User: Which surface of the target, a peptidyl-prolyl cis-trans isomerase, does this 64-residue minibinder cover?

Target: MGKKEYMQANKDWLAEKAKEEGVQALPKGIYYKVLASGANDGKHPTPRSIVTAHYTGWTINGKKFDSSRGGAPAAFRLSDLIEGWIIAMQQMCVGDKWEIYLPAEMGYGKFSQPGIPGGSTLIFEIELLGIA

Starting binder: MNGVRATLEEARNIIESFKLLNEALARGLISEEEFDEYFRLIMGNPGDSEYQLARVREIYRERQ

Predicted starting complex, target first:
């Protein structure tokens, strides 16, 4: 598949995902689906927060490019993460498990990364464990 | 992804440390420079999380 065709396939995939039942919109073309709800206590990360999470990331072809599952969770400063995570996690509460769908611009953009061709829509499953 | 892997216990200690450091910073008990130093130490050394939490608790208590 050529690069232009791949980029269009990723855009088309996201457009179809956005129409699915249970899928909700966020700013900048991000979408999400709630898989499990946690505390629902109105406490959300901010860009300055330290968060702890388990996650798995895939491309649209179902290939896993990264995961914390099977090992230790990860700790992050939210502002250090890709923009799609920054936007989505500010809407989550501790205990939430979401599947999020990021256009390439909210992820790694047009340049390839190991395991992530340029222009990839990214799918993440994120479980938020802690906020500081 | 730009993070540090930490066991569940280490992750809890890291969260508690930053809750205290955030409070200390907000109350003026530590400077922004000191906060940044603690950030580097804690995030760079998840295996030391219990020790770091004890140190943060001591500093928070001493400077009140």
């Amino acid at each position: 598949m050529g690069k232009k065709e791949y980029m269009q396939a990723n855009k088309d995939w996201l457009a179809e995902k956005a129409k699915e039942e249970g899928v909700q919109a966020l700013p900048k073309g991000i979408y999400y689906k709630v898989l499990a709800s946690g505390a629902n206590d109105g406490k959300h990360p901010t860009p300055r927060s330290i968060v702890t999470a388990h996650y798995t990331g895939w491309t649209i072809n179902g290939k896993k490019f990264d995961s914390s599952r099977g090992g230790a969770p990860a700790a992050f400063r939210l502002s250090d993460l890709i923009e799609g995570w920054i936007i989505a996690m500010q809407q989550m509460c501790v205990g939430d498990k979401w599947e999020i769908y990021l256009p390439a611009e909210m992820g790694y953009g047009k340049f390839s990364q190991p395991g992530i061709p340029g222009g990839s829509t990214l799918i993440f499953e994120i479980e938020l464990l802690g906020i500081a | 992804m730009n993070g540090v892997r930490a066991t569940l216990e280490e992750a809890r200690n890291i969260i508690e440390s930053f809750k205290l450091l955030n409070e200390a910073l907000a109350r003026g008990l530590i400077s922004e420079e000191e906060f940044d130093e603690y950030f580097r130490l804690i995030m760079g050394n998840p295996g030391d999380s219990e020790y770091q939490l004890a140190r943060v608790r001591e500093i928070y208590r001493e400077r009140q």

Reply: It covers a face made mostly of strands, plus a hydrophobic pocket. Binder Met1 sits in that pocket, among target Tyr55, Phe76, Leu81, Ile82, Trp85 and Phe124. In the binder's opening loop, Val4 and Ala6 form backbone hydrogen bonds with target Ala75 and Pro73. The first helix sets Ile15 against target Ile50 to Thr52 and Gly130 to Ala132, while the second contributes Phe39 and Met43. All structures and outcomes here are computed predictions, untested by experiment.

User: What does L8Y+R12E do?

Reply: This variant is predicted to bind better and becomes the incumbent, the design that further swaps build on. In the first helix, Tyr8 keeps leucine's contact with target Pro73 and adds a hydrogen bond to target His54. Position 12 has no steady contact either way. Binder Arg5 loses its hydrogen bond to target Tyr55 and salt bridge with Asp66. The new bond plausibly helps, though neither swap is isolated.

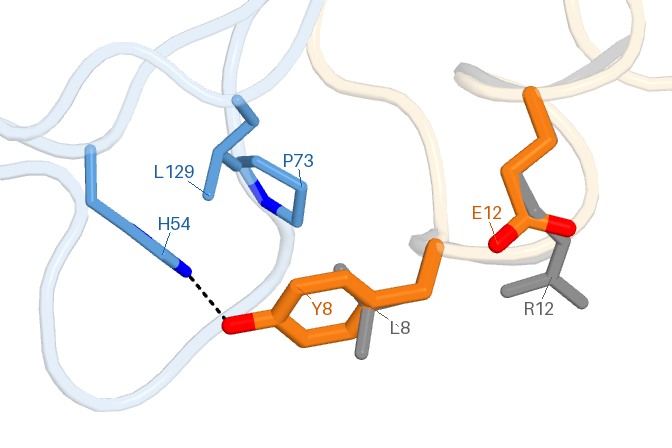
L8Y+R12E, with old side chains gray, new ones orange, and target His54, Pro73 and Leu129 blue. Throughout, dashed lines are the polar contacts of just the one model drawn; the text goes by what most predictions agree on, which may be fewer bonds.

User: What about A6L+F18L?

Reply: Predicted binding is far worse, with no reliable placement of the binder. Ala6 bonded to target Pro73 through its backbone, and Phe18 rested on target Ile50. Crowding in the loop or poorer coverage of Ile50 could be responsible.

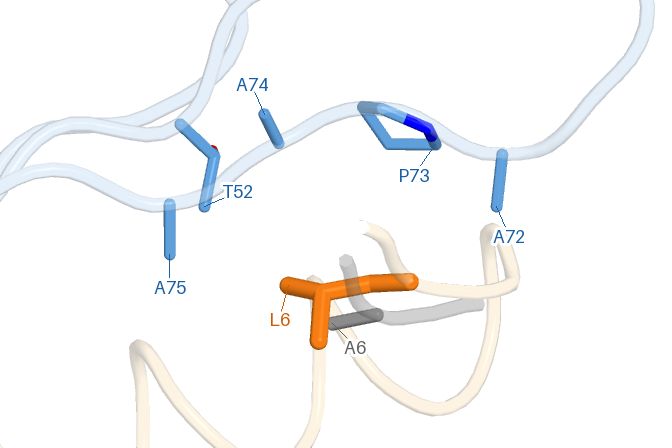
A6L beside target Thr52 and Ala72 to Ala75.

User: And N22R+F39Y?

Reply: The pair is predicted to be strongly deleterious. Arg22, in the first helix, keeps asparagine's hydrogen bond to the backbone of target Ala132 and adds one to that of Arg48, but brings two positive charges together. Tyr39 contacts target Ile50 and Arg77 as phenylalanine did. Repulsion is a possible cause, though the added hydroxyl cannot be cleared.

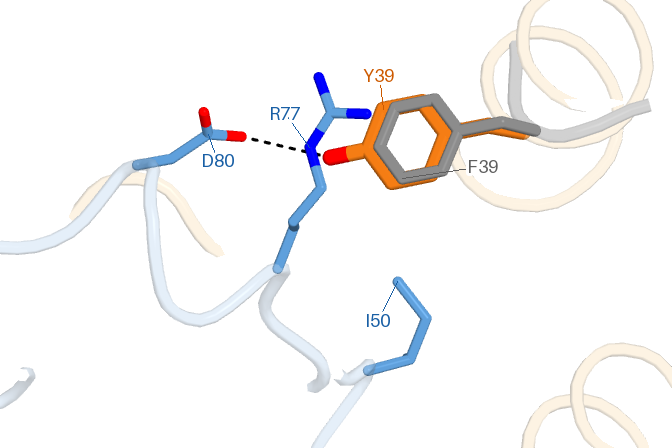
F39Y with target Ile50, Arg77 and Asp80.

User: How does R5D+I15L fare?

Reply: It is predicted to bind far more weakly, and its position is uncertain. Arg5 lay along target Ser68, Ala72 and Ala74, while Ile15 nestled against the strands. Either shortening the former or reshaping the latter might spoil the fit.

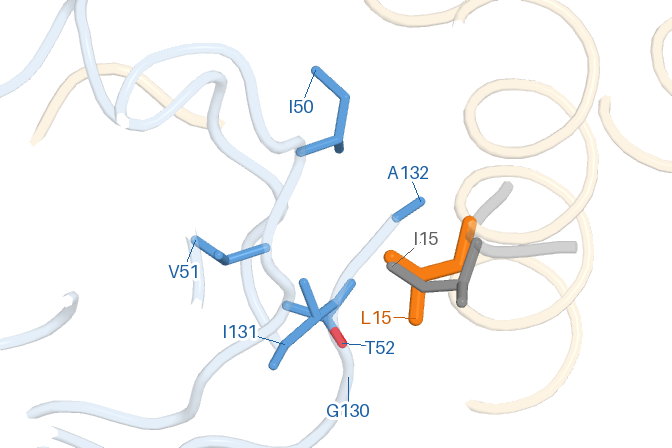
I15L against target Ile50 to Thr52 and Gly130 to Ala132.

User: What happens with Y8D?

Reply: The prediction is weaker binding. Aspartate loses the hydrogen bond to target His54 and only grazes Pro73, probably because it lacks tyrosine's reach and broad ring.

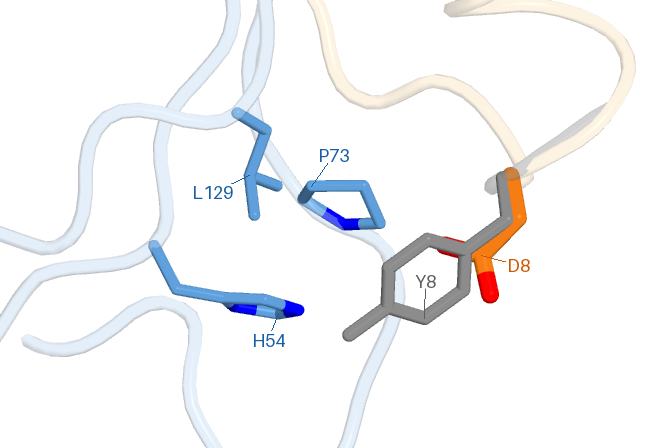
Y8D near target His54, Pro73 and Leu129.

User: And F18A+E32Q?

Reply: Binding is expected to be much worse, and no dependable complex emerges. Alanine removes the ring that covered target Ile50. Glutamine removes the charge of Glu32, in the second helix, which formed a salt bridge with target Arg48. Either loss could matter.

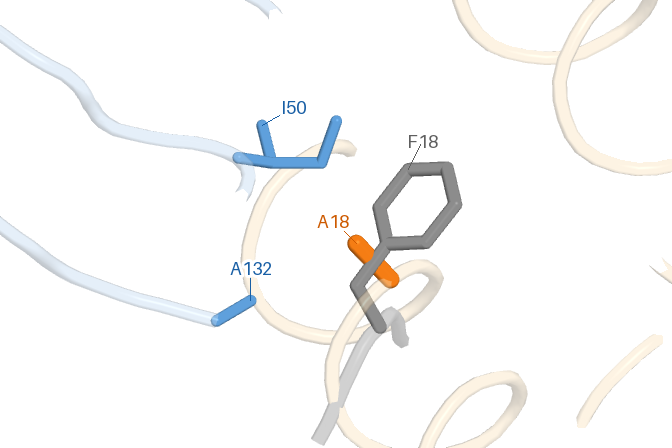
F18A with target Ile50 and Ala132.

User: What does I15W do?

Reply: This swap is predicted to be highly deleterious, leaving the binding mode unresolved. Isoleucine fitted between the target stretches around Val51 and Ile131, where tryptophan is probably too bulky.

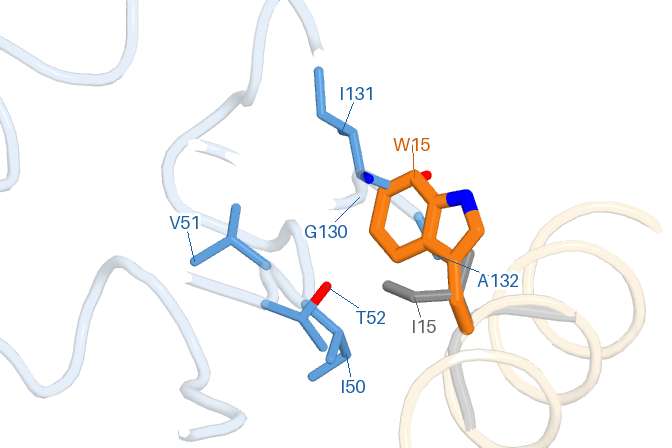
I15W laid onto the earlier pose, with target Ile50 to Thr52 and Gly130 to Ala132.

User: How about K19N?

Reply: It is predicted to be neutral, so the incumbent keeps Lys19. That first-helix lysine leans on target Ala132, whereas asparagine merely brushes Ile131 and Ala132, suggesting that this contact contributes little.

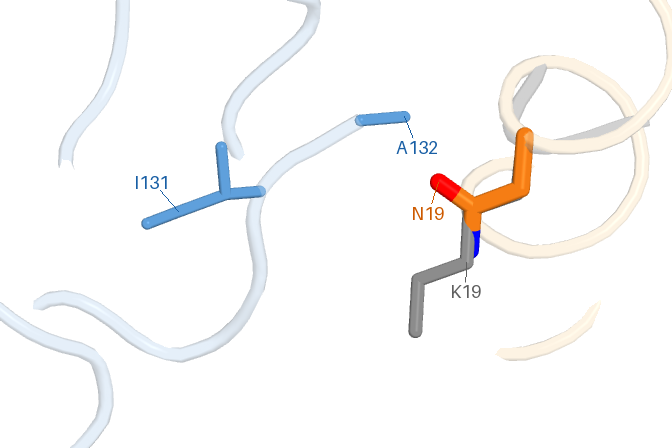
K19N beside target Ile131 and Ala132.

User: And Y8F+I15E?

Reply: Much weaker binding is predicted, without a trustworthy pose. Phenylalanine lacks the hydroxyl that bonded to target His54, and glutamate brings charge to the largely nonpolar patch around target Ile50 and Ile131. Burying a charge is usually costly, but both swaps may contribute.

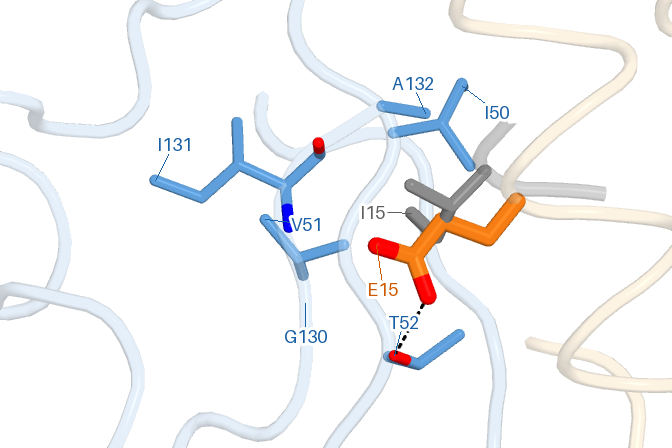
I15E among target Ile50 to Thr52 and Gly130 to Ala132.

User: What comes of R5S?

Reply: The variant is predicted to bind worse. Arginine stretched across target Ser68, Ala72 and Ala74, while serine only skims Ala72 to Ala74. The long side chain seems useful for packing even without a salt bridge.

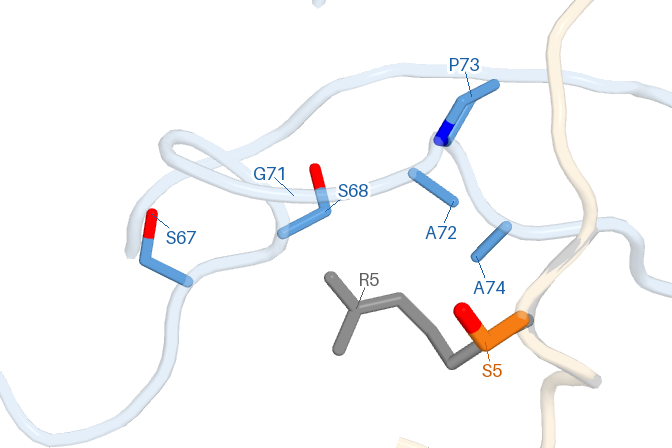
R5S with target Ser67, Ser68 and Gly71 to Ala74.

User: And R5Y?

Reply: It is predicted to bind far worse. Tyrosine keeps contact with target Ser68 and Ala74 and gains hydrogen bonds to Tyr55 and Asp66. However, the Ala72 contact goes, as does binder Met1's backbone hydrogen bond to Asp66. The ring may disturb how the binder's tip is seated, outweighing its new bonds.

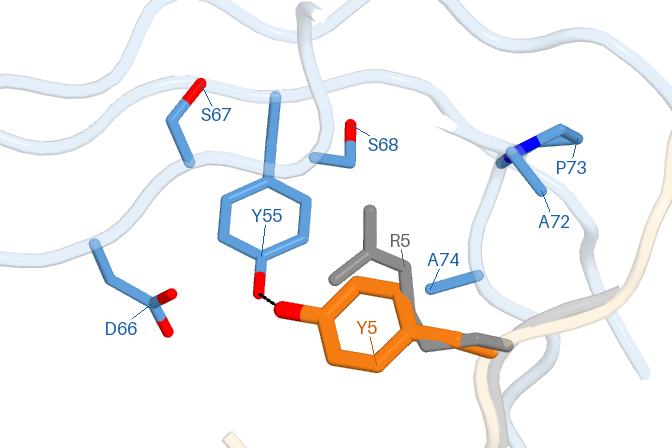
R5Y with target Tyr55, Asp66 to Ser68 and Ala72 to Ala74.

User: What about A6Q+E32H?

Reply: Together they are predicted to be very deleterious, and the binder cannot be placed with confidence. Histidine is a poor substitute for glutamate opposite target Arg48, and glutamine might hinder the backbone pairing with target Pro73.

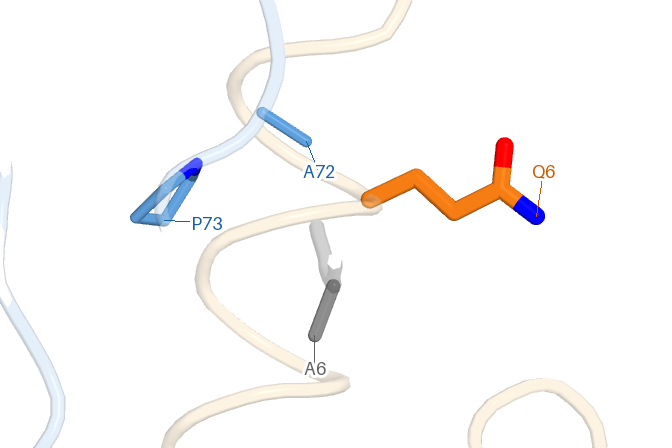
A6Q overlaid on the earlier pose, near target Ala72 and Pro73.

User: How does E32Y+F39N do?

Reply: Modelled binding is far weaker, with no convincing arrangement. The second helix gives up both the charge that paired with target Arg48 and the ring that lay on Ile50 and Arg77, so their effects cannot be separated.

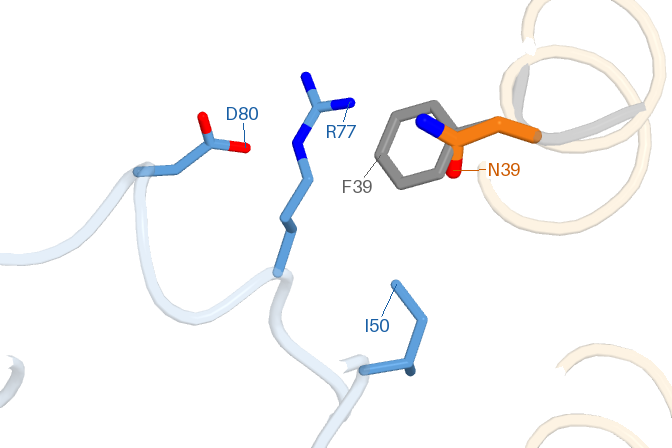
F39N laid onto the earlier pose, with target Ile50, Arg77 and Asp80.

User: And N22F?

Reply: This variant is predicted to bind more tightly and becomes the incumbent. Phenylalanine trades the hydrogen bond to target Ala132's backbone for packing against Ala132 and Arg48. An uncharged ring can lie against arginine without repulsion, which may explain why it suits this spot.

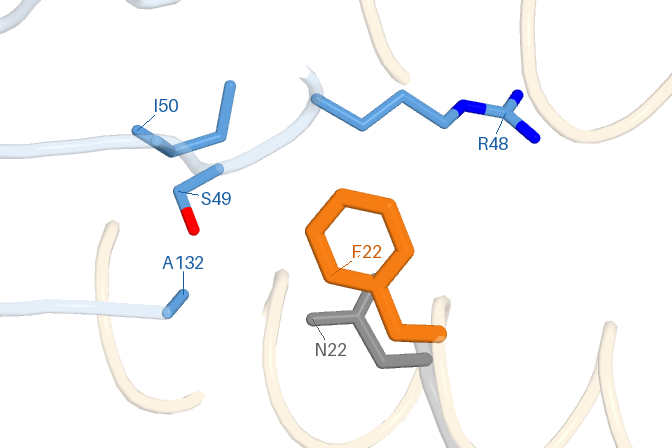
N22F beside target Arg48 to Ile50 and Ala132.

User: What does Y8F do alone?

Reply: It is predicted to bind worse. The ring stays on target Pro73 but loses the His54 hydrogen bond and the Leu129 contact that tyrosine has in this incumbent. That points to a useful role for the hydroxyl.

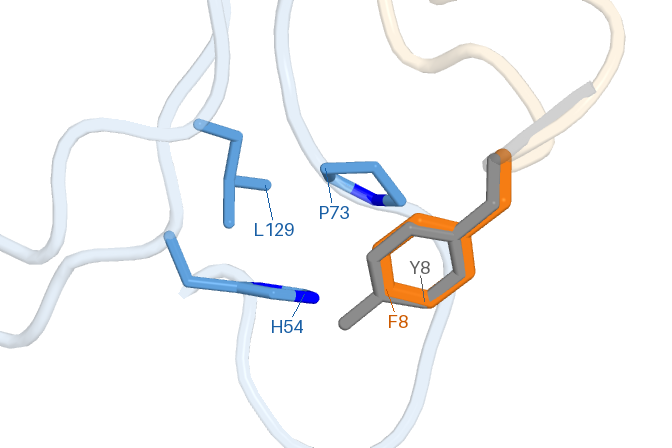
Y8F with target His54, Pro73 and Leu129.

User: How about G3S+I15L?

Reply: Predicted binding is much weaker. In the loop, Ser3 presses on target Phe76, which glycine hardly reached. Leu15 retains target Gly130 to Ala132 but loses Ile50 to Thr52. Binder Met1 also loses its bond to target Asp66, and binder Arg5 its contacts with Ser68 and Ala74. Either swap might be shifting the binder.

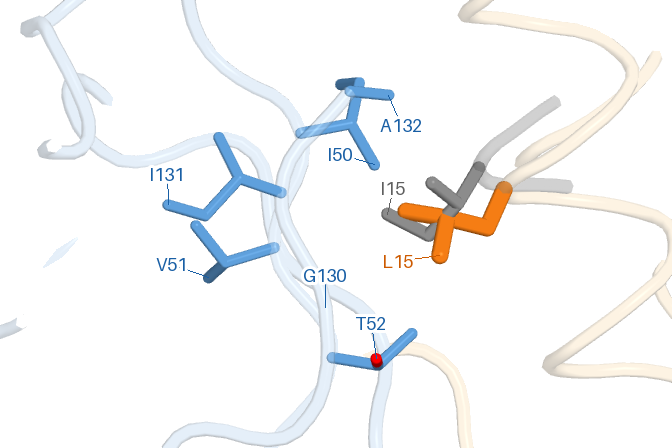
I15L beside target Ile50 to Thr52 and Gly130 to Ala132.

User: And A6G+E32A?

Reply: The combination is predicted to bind far worse, with no clear docking. Alanine cannot form the salt bridge to target Arg48, and glycine may loosen the loop that pairs with target Pro73.

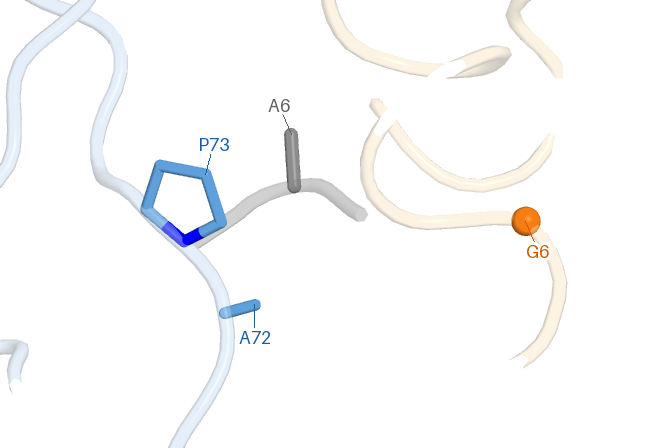
A6G superimposed on the earlier pose, with target Ala72 and Pro73.

User: What does Y8D do in this incumbent?

Reply: Here it is predicted to be severely deleterious, leaving no credible pose. Aspartate presumably cannot replace tyrosine against target His54, Pro73 and Leu129. The contacts do not clearly explain why the penalty is larger than before.

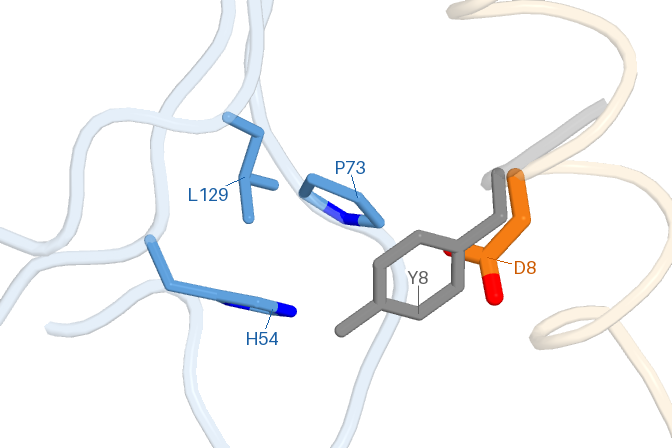
Y8D laid onto the earlier pose, near target His54, Pro73 and Leu129.

User: And F18W+F22N?

Reply: Far weaker binding is predicted, and the geometry is uncertain. Restoring Asn22 removes the ring against target Arg48 and Ala132, while tryptophan enlarges the side chain on target Ile50. Earlier designs docked with Asn22, which casts suspicion on tryptophan without isolating it.

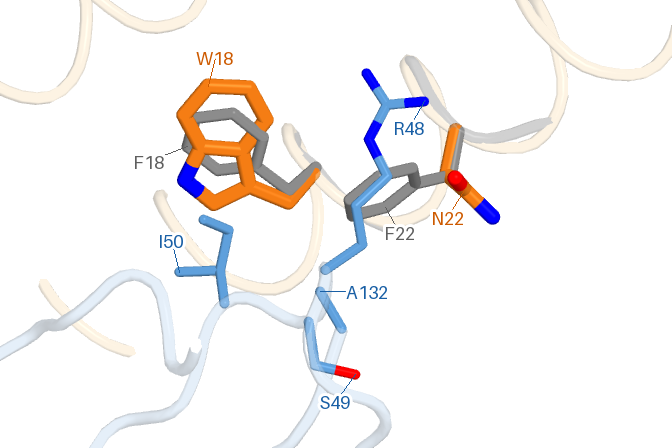
F18W+F22N overlaid on the earlier pose, with target Arg48 to Ile50 and Ala132.

User: Which design is best overall, and what does this target want?

Reply: The best carries L8Y+R12E+N22F and is predicted to bind far better than the start, with a confidently modelled interface.

Final binder: MNGVRATYEEAENIIESFKLLFEALARGLISEEEFDEYFRLIMGNPGDSEYQLARVREIYRERQ

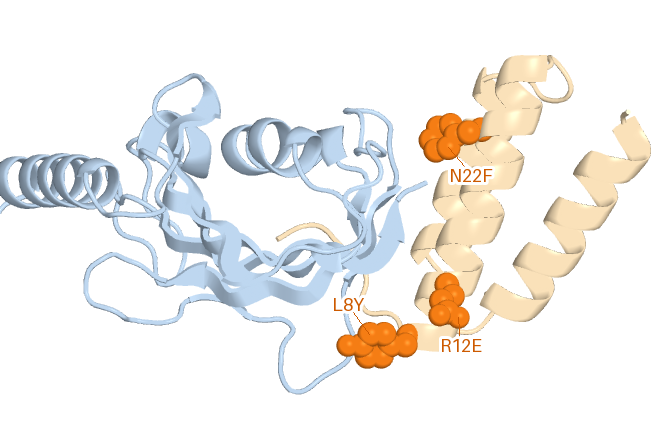
The whole final complex, target pale blue and binder pale orange, with side chains changed from the start as orange spheres.

The predictions favor an opening loop with Met1 in the hydrophobic pocket, although that residue is never varied, and backbone pairing through Val4 and Ala6. They prefer arginine to serine or tyrosine at position 5. In the first helix, they favor tyrosine at 8 to reach target His54, isoleucine at 15 against the strands, and phenylalanine at 22 beside target Arg48, while position 19 tolerates asparagine.

They also support keeping Ala6, Phe18 and Phe39, the latter two on target Ile50, and acidic Glu32 opposite target Arg48, though that evidence comes only from paired swaps. They argue against a bulky ring at 15 and against aspartate or loss of the hydroxyl at 8. Less certainly, they disfavor leucine or negative charge at 15 and positive charge at 22.